Recognition of Immunity protein 53 by a nanobody

A protein surface that mixes hydrocarbon with charged and polar groups poses a double problem: a partner has to cover the greasy side chains while compensating any polar group that it strips of water. Immunity protein 53 presented such a site, built from helices and neighbouring strands, to a nanobody. Every structure and effect on binding described here came from computation, and none was measured.

Target sequence: MDQALYSEVTLKYLIQNHIEFSENVDFKEDKSFECSVKSMSGNRFLWISTYDLEITIGFENSEKECDWHFHIGSSGGNNQHEELKELTKELNKILSNEQVFILENDKYIPFDKNERSAVKENKKLFVWGEI

Starting nanobody: QVKLEESGGGLVQAGGSLRLSCAASERLSSDSFVAWFRQAPGAEREFVAVISWNDGDAYYADSVKGRFTISRDNAKVTVYLQMNNLKREDTAVYFCAVFLFYSSSETLGLYKYWGQGTQVTVSS

This is the structural model for those sequences.
């Protein structure tokens, strides 16, 4: 899979399914792109990258400091259709406020609300719409 | 440079229908997407519907799903928004936008072109 084609297919999918990402797209010299959507407060960006034939999703602040990131699928782009289905699933979980985050050391970290240890610590939970 | 001209807006009673048109000044590549957005006074612009120029696949905002239909006419280089069962909340300026995707061995990019908007006013 050539990088430009991988990026093109990914971006077209995002325009059709998550058009809000079309507002902030940064094309790179290697033919990958980065795009993002700003949180309500403006303190975080939910970003997506196609670097090195791999879809990456994560949070970062305005200084490009990463809270977390996650790679969807394996490098090489051999199963991009399934990668895009998984990307949509993860984006929907975040954007619909289903995915929960915990704030630790000024980082919003994905949190499984069924995790017993974190429930015992009584930490405040956040969703995308509160960030 | 693509120029977009919206038409078909106007005043309509709640429960009524309108059909908006968006004519492009030049042919669109099969890689293009055409979308409708709207903006009510004092609000941020919001997505309404998008159509792929290639295959006509469409996606809608939840607030209009089942009431609005986006379609295209390739020969006229025109996109339509059929708006049925209109509600007062649909009152806004409606904007057409073309997302013109381009890719080559040397360049990857996305051009966005906006129309000037057409007013839709829904009265009770």
């Amino acid at each position: 899979m050539d990088q430009a084609l991988y990026s093109e297919v990914t971006l077209k999918y995002l325009i059709q399914n998550h058009i809000e990402f079309s507002e902030n797209v940064d094309f790179k010299e290697d033919k990958s792109f980065e795009c993002s959507v700003k949180s309500m407060s403006g303190n975080r960006f939910l970003w997506i990258s196609t670097y090195d034939l791999e879809i990456t999703i994560g949070f970062e602040n305005s200084e490009k400091e990463c809270d977390w990131h996650f790679h969807i699928g394996s490098s090489g782009g051999n199963n991009q259709h399934e990668e895009l289905k998984e990307l949509t699933k993860e984006l929907n979980k975040i954007l619909s406020n289903e995915q929960v985050f915990i704030l630790e050391n000024d980082k919003y970290i994905p949190f499984d609300k069924n995790e017993r240890s974190a429930v015992k610590e009584n930490k405040k939970l956040f969703v995308w719409g509160e960030i | 440079q693509v120029k977009l001209e919206e038409s078909g807006g106007g005043l309509v009673q709640a429960g009524g229908s309108l059909r908006l048109s968006c004519a492009a000044s030049e042919r669109l590549s099969s890689d293009s997407f055409v979308a409708w957005f709207r903006q009510a006074p004092g609000a941020e612009r919001e997505f309404v519907a998008v159509i792929s120029w290639n295959d006509g696949d469409a996606y809608y905002a939840d607030s209009v799903k089942g009431r609005f239909t986006i379609s295209r006419d390739n020969a006229k280089v025109t996109v339509y928004l059929q708006m049925n069962n209109l509600k007062r909340e649909d009152t806004a300026v409606y904007f057409c936008a073309v997302f013109l995707f381009y890719s080559s061995s040397e360049t990857l990019g996305l051009y966005k072109y906006w129309g000037q908007g057409t007013q839709v006013t829904v009265s009770s």

Residues are numbered sequentially along each chain, without an antibody scheme. In the starting model, binder Phe37, Phe47, Val50 and Phe99 gathered around target Ile19. Binder Phe33 in CDR1 and Phe101 in CDR3 lay along the helical stretch from target Leu11 to Gln16, while Leu108 and Leu110 of CDR3 reached target Phe27 on a strand. Each candidate was made from, and compared with, the incumbent, the best design up to that point.

S105P/L108F, both in CDR3, was predicted to weaken binding. Binder Ser105 had grazed target Lys31, and Leu108 had rested on target Ser7 and Phe27. Proline restricts the backbone and phenylalanine adds bulk, but the candidate could not be placed reliably, so neither could be singled out.

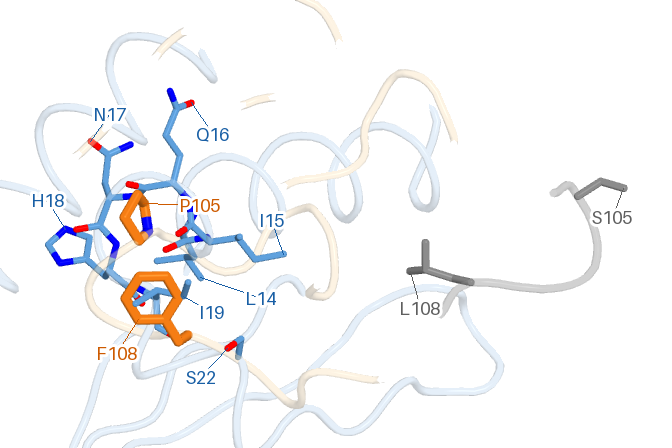
S105P/L108F overlaid on the earlier pose, with target Leu14 to Ile19 and Ser22; in close-ups, old side chains are gray, new ones orange and target residues blue. Only one of the repeated predictions is pictured each time, with dashes for its possible hydrogen bonds; the text follows the consensus of the predictions, so the two can differ.

L108Y/K112R was predicted to be harmful. It put a phenol where binder Leu108 had met target Ser7 and Phe27, and a guanidinium where Lys112 had hydrogen-bonded to the backbone of target Ser22. Where the larger groups would settle remained uncertain.

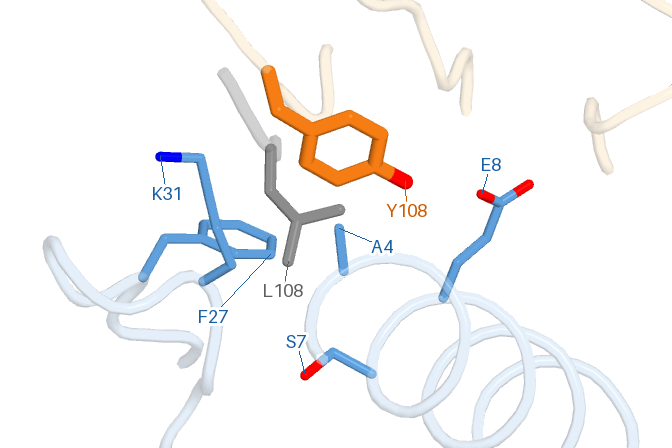
L108Y overlaid on the earlier pose, with target Ser7, Glu8 and Phe27.

For F33Y/Y59M/G109D, the prediction was weaker binding. Binder Phe33 had covered target Lys12, Ile15 and Gln16, whereas Tyr59 only brushed target Gln16 and Asn17, and Gly109 skirted target Phe27. A new hydroxyl or carboxylate may have been costly to bury, though no dependable structure supported that inference.

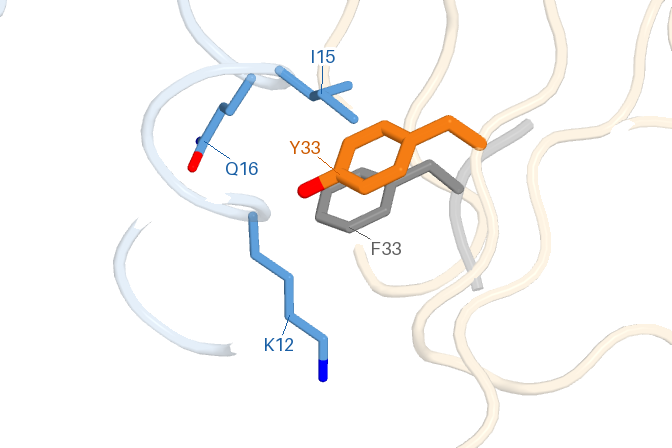
F33Y beside target Lys12, Ile15 and Gln16.

The candidate F33R/L110I was also predicted to weaken binding. It placed a charge where the binder's ring had lain near target Lys12, and moved the branch point of a side chain that had touched target Ile15 and Phe27. Repulsion by the lysine was plausible, but the new arrangement was unresolved.

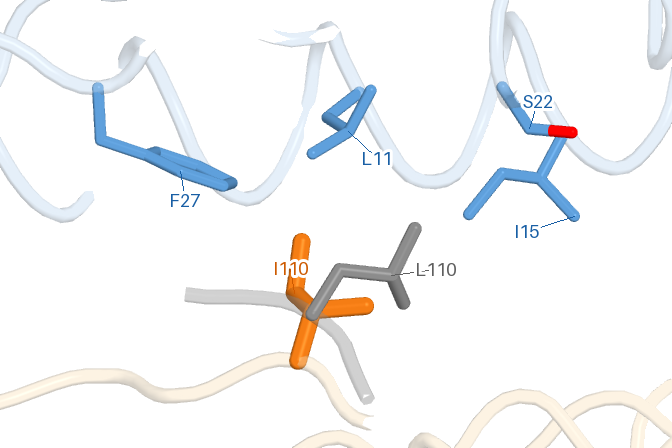
L110I overlaid on the earlier pose, with target Leu11, Ile15 and Phe27.

V50L/S52N, in CDR2, was predicted to strengthen binding greatly and became the incumbent. Binder Ser52 had lacked a steady partner, whereas the longer Asn52 hydrogen-bonded to target Gln16. Leu50 traded valine's packing on target Ile19 for glancing contact with Ile15, Gln16 and Ile19, and binder Phe99 left target Ser22. Amides pair well because each can donate and accept hydrogen bonds, which suggested a source for the gain, although the two edits were not separated.

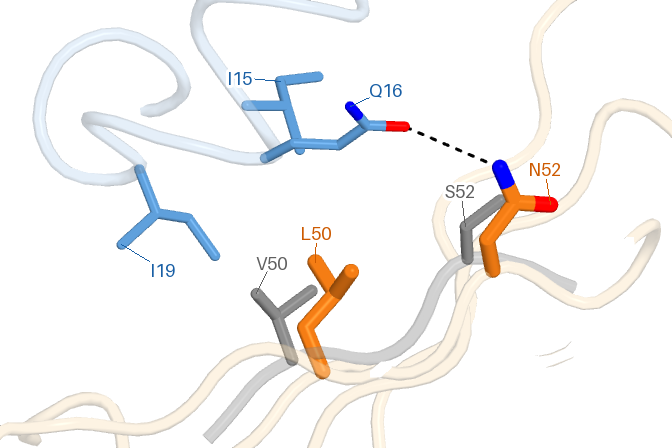
V50L/S52N beside target Ile15, Gln16 and Ile19.

L50F/Y59R/F101Y was predicted to be very harmful. In the incumbent, binder Tyr59 leaned on and hydrogen-bonded to target Gln16, and Phe101 covered target Leu11, Lys12 and Ile15. No trustworthy complex emerged, leaving crowding at position 50, loss of the tyrosine's contacts and a hydroxyl amid hydrocarbon as possible causes.

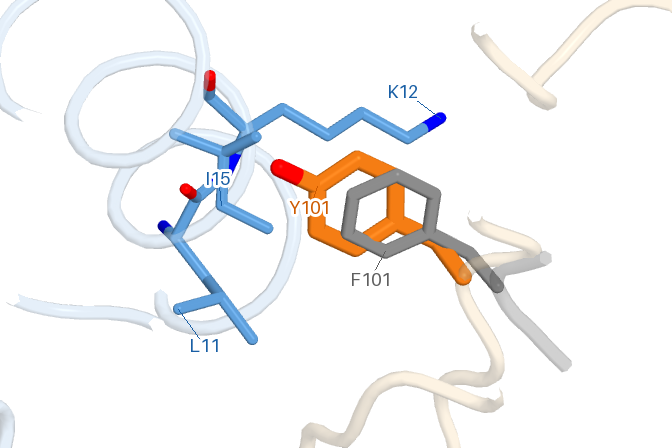
F101Y overlaid on the earlier pose, with target Leu11, Lys12 and Ile15.

With N52Y/F101D/G109L, binding was predicted to weaken sharply. The edits removed the amide bonded to target Gln16, put a carboxylate where a ring had covered target Leu11 and Ile15, and added bulk near target Phe27. Charge seemed ill suited to that nonpolar patch, but the model gave no firm placement to check.

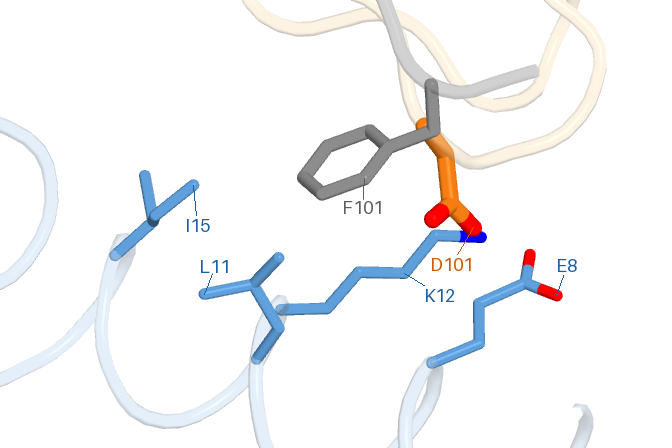
F101D overlaid on the earlier pose, with target Glu8, Leu11, Lys12 and Ile15.

L50V/L108F was predicted to weaken binding. Binder Val50 regained target Ile19, and Phe108 spread over target Ser7, Glu8, Leu11 and Phe27, where the incumbent's leucine met only Phe27. Binder Phe99 recovered target Ser22, while Tyr59 stopped packing against target Gln16. The mostly broader contacts did not explain the result.

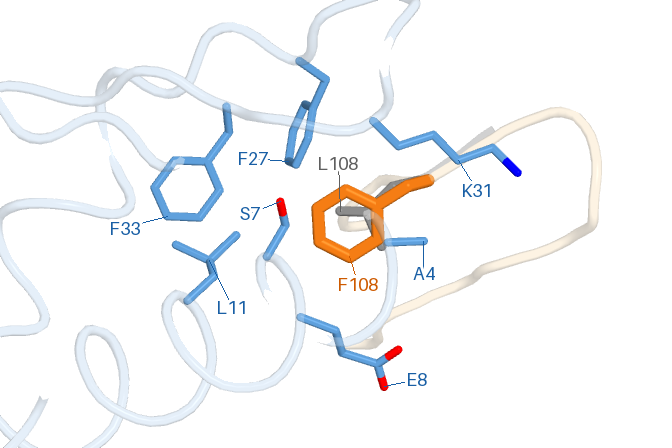
L108F among target Ser7, Glu8, Leu11 and Phe27.

A harmful effect was predicted for F33M/L50I/K112R. Binder Met33 and Arg112 kept their predecessors' contacts, and Ile50 merely grazed target Ile15. Binder Phe101 gained target Glu8, and Ser104 a backbone hydrogen bond to target Lys31, but the salt bridge from binder Asp31 to target Lys12 disappeared. That loss, or methionine's greater flexibility, may have outweighed the gains.

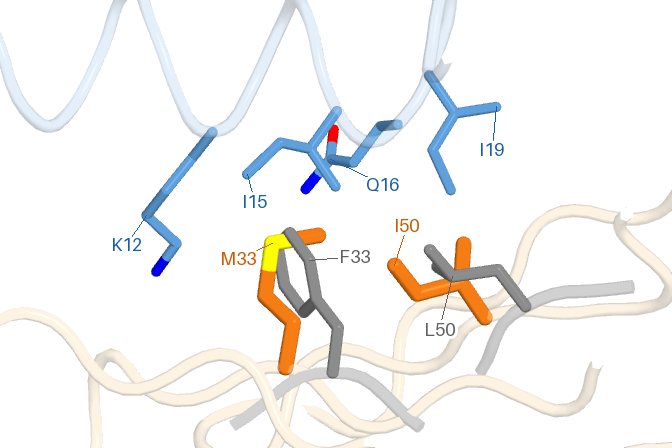
F33M/L50I beside target Lys12, Ile15, Gln16 and Ile19.

L50F/F99K/E106A was predicted to weaken binding severely. Binder Phe99 had lain against target Ile15 and Ile19, whereas Leu50 touched that helix lightly and Glu106 just reached target Lys31. An ammonium group would probably suit the isoleucines poorly, although the bound geometry was too uncertain to assign a cause.

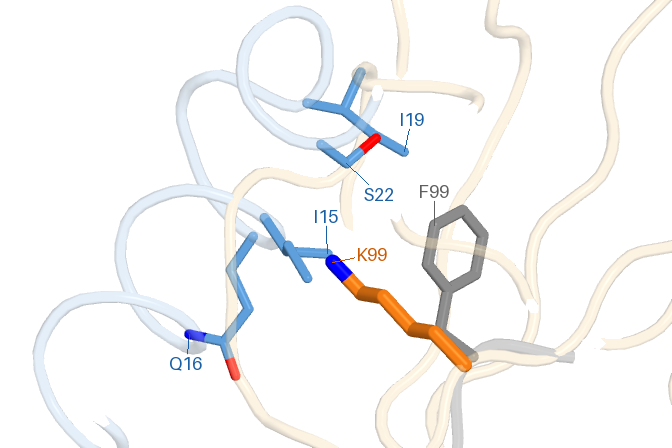
F99K overlaid on the earlier pose, with target Ile15, Ile19 and Ser22.

The pair F33W/L110M was predicted to be harmful. Binder Met110 preserved contact with target Ile15 and Phe27, but Trp33 held only target Gln16, giving up Lys12 and Ile15, and binder Asn52 lost its hydrogen bond. The indole may have been too large for the site. New contacts from binder Phe99 to target Ser22 and binder Leu108 to target Glu8 apparently did not compensate.

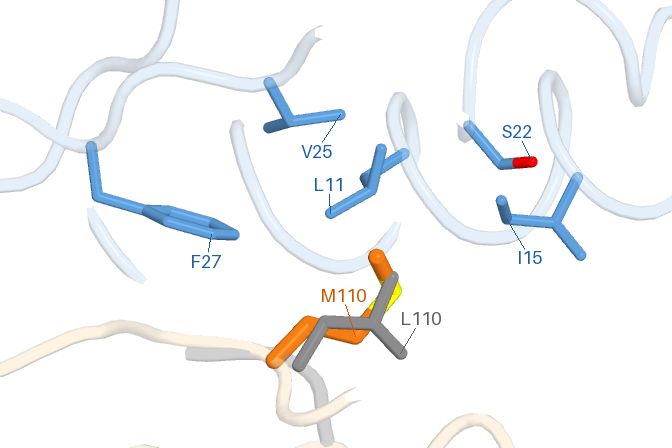
L110M among target Leu11, Ile15, Val25 and Phe27.

D31S/F33Q was predicted to be harmless but brought no clear gain, so the incumbent stayed. Binder Asp31 had formed a salt bridge with target Lys12 while lying near the like charge of target Glu8; Ser31 hydrogen-bonded to Glu8 instead. Binder Gln33 lay against target Lys12 and Ile15 and bonded to the lysine's backbone. Contacts were added elsewhere, but binder Leu110 left target Ile15, and the exchanges seemed to cancel.

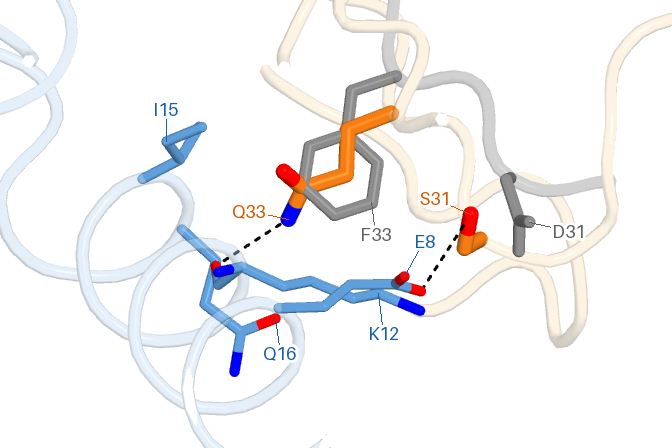
D31S/F33Q beside target Glu8, Lys12, Ile15 and Gln16.

L50V/F101I/L108F was predicted to strengthen binding and became the incumbent. Binder Ile101 retained target Leu11, Lys12 and Ile15, while Phe108 reached target Ser7, Glu8, Leu11, Phe27, Lys31 and the target's own Phe33. Binder Val50 returned to target Ile19, although target Gln16 lost its hydrogen bond with Asn52 and its packing with Tyr59. Only F101I distinguished this candidate from L50V/L108F, so that edit made the difference in this background. The smaller side chain may have let the ring at 108 settle further against the strands.

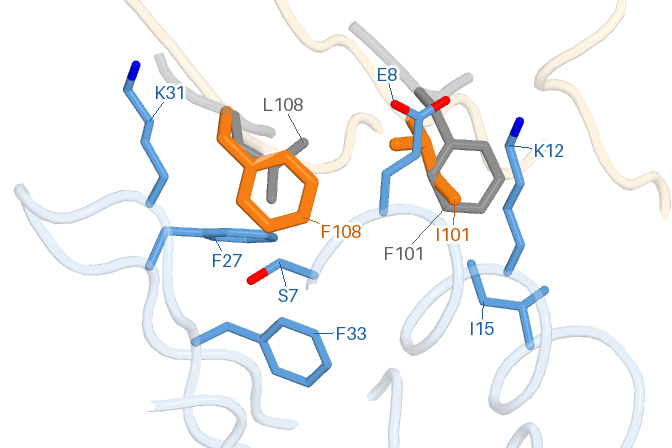
F101I/L108F among target Ser7, Lys12, Ile15, Phe27, Lys31 and Phe33.

D31S/G109R was predicted to be helpful, and both edits were carried forward. Binder Ser31 replaced the salt bridge to target Lys12 with a hydrogen bond and removed a negative charge from beside target Glu8. Arg109, like the glycine, scarcely met target Phe27, and binder Ser104 gained a backbone hydrogen bond to target Lys31. Relief of repulsion was plausible, but D31S had brought no net gain alongside F33Q, and the arginine could also have contributed.

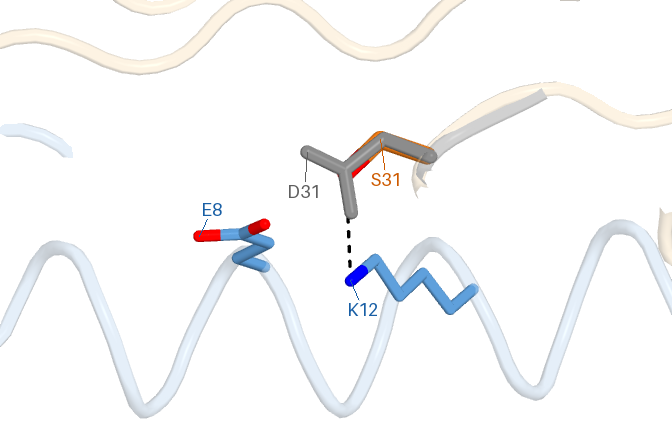
D31S beside target Glu8 and Lys12.

For F99Y/S103T, a large weakening of binding was predicted. Binder Phe99 had covered target Ile15, Ile19 and Ser22, while Ser103 sat at the margin by target Ala4 and Glu8. The candidate added only a hydroxyl and a methyl group, yet its position on the target could not be established, and the cause stayed open.

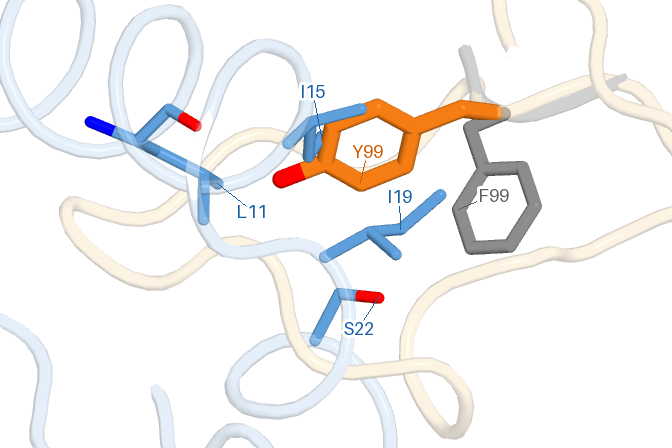
F99Y overlaid on the earlier pose, with target Ile15, Ile19 and Ser22.

S31N/A58T/F99Y was predicted to leave binding about unchanged and was not adopted. Binder Asn31 hydrogen-bonded to target Glu8 as well as Lys12, Thr58 remained marginal to target Gln16, and Tyr99 kept the phenylalanine's contacts. Tyrosine could therefore be accommodated, which suggested that the preceding loss involved S103T or the particular combination.

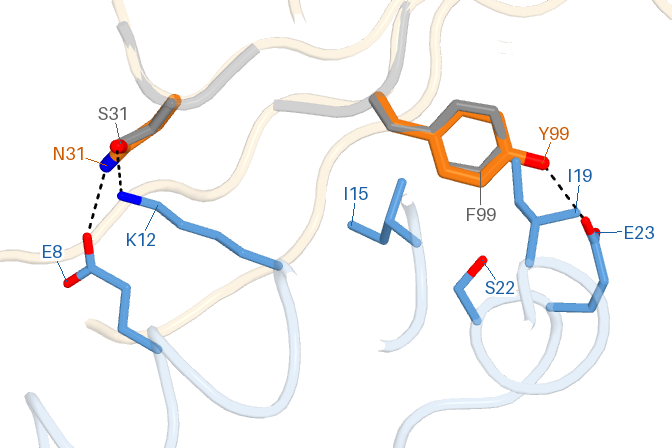
S31N/F99Y with target Glu8, Lys12, Ile15, Ile19 and Ser22.

The best design overall carried D31S/S52N/F101I/L108F/G109R, with position 50 back at valine, and was predicted to bind far more strongly than the start, through a confidently modelled interface.

Final nanobody: QVKLEESGGGLVQAGGSLRLSCAASERLSSSSFVAWFRQAPGAEREFVAVINWNDGDAYYADSVKGRFTISRDNAKVTVYLQMNNLKREDTAVYFCAVFLIYSSSETFRLYKYWGQGTQVTVSS

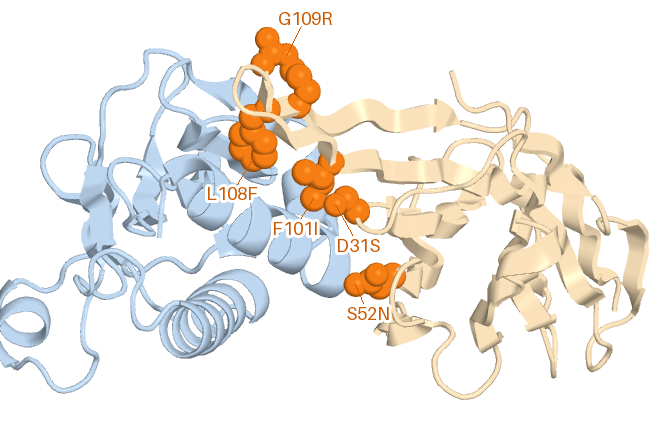
The final complex, with the target pale blue, the binder pale orange and side chains that differ from the start as orange spheres.

The predictions favored a nonpolar core of closely matched shapes. Binder Phe37, Phe47 and Phe99 covered target Ile19, while binder Phe33, Phe99, Ile101 and Leu110 converged on target Ile15. A phenylalanine at binder position 108 spanned helix and strands around target Phe27, but featured in an improvement only with the smaller isoleucine at 101.

At the rim, the favored design used hydrogen bonds: neutral binder Ser31 to target Lys12, backbone bonds from binder Ser104 and Ser105 to target Lys31 and from Asp57 to target Gln16, and binder Lys112 to the backbone of target Ser22 and Glu23. Binder Asn52 and Arg109 were retained without a clear final contact to explain them.

The predictions disfavored candidates with charge at binder positions 33, 99 or 101, tryptophan at 33 or phenylalanine at 50, though each of these came with other edits. Neutral polar groups, such as glutamine at 33 and tyrosine at 99, could be tolerated in suitable company. On this evidence, the modelled target preferred snug, uncharged side chains over its hydrophobic centre and hydrogen-bonding partners around its edge.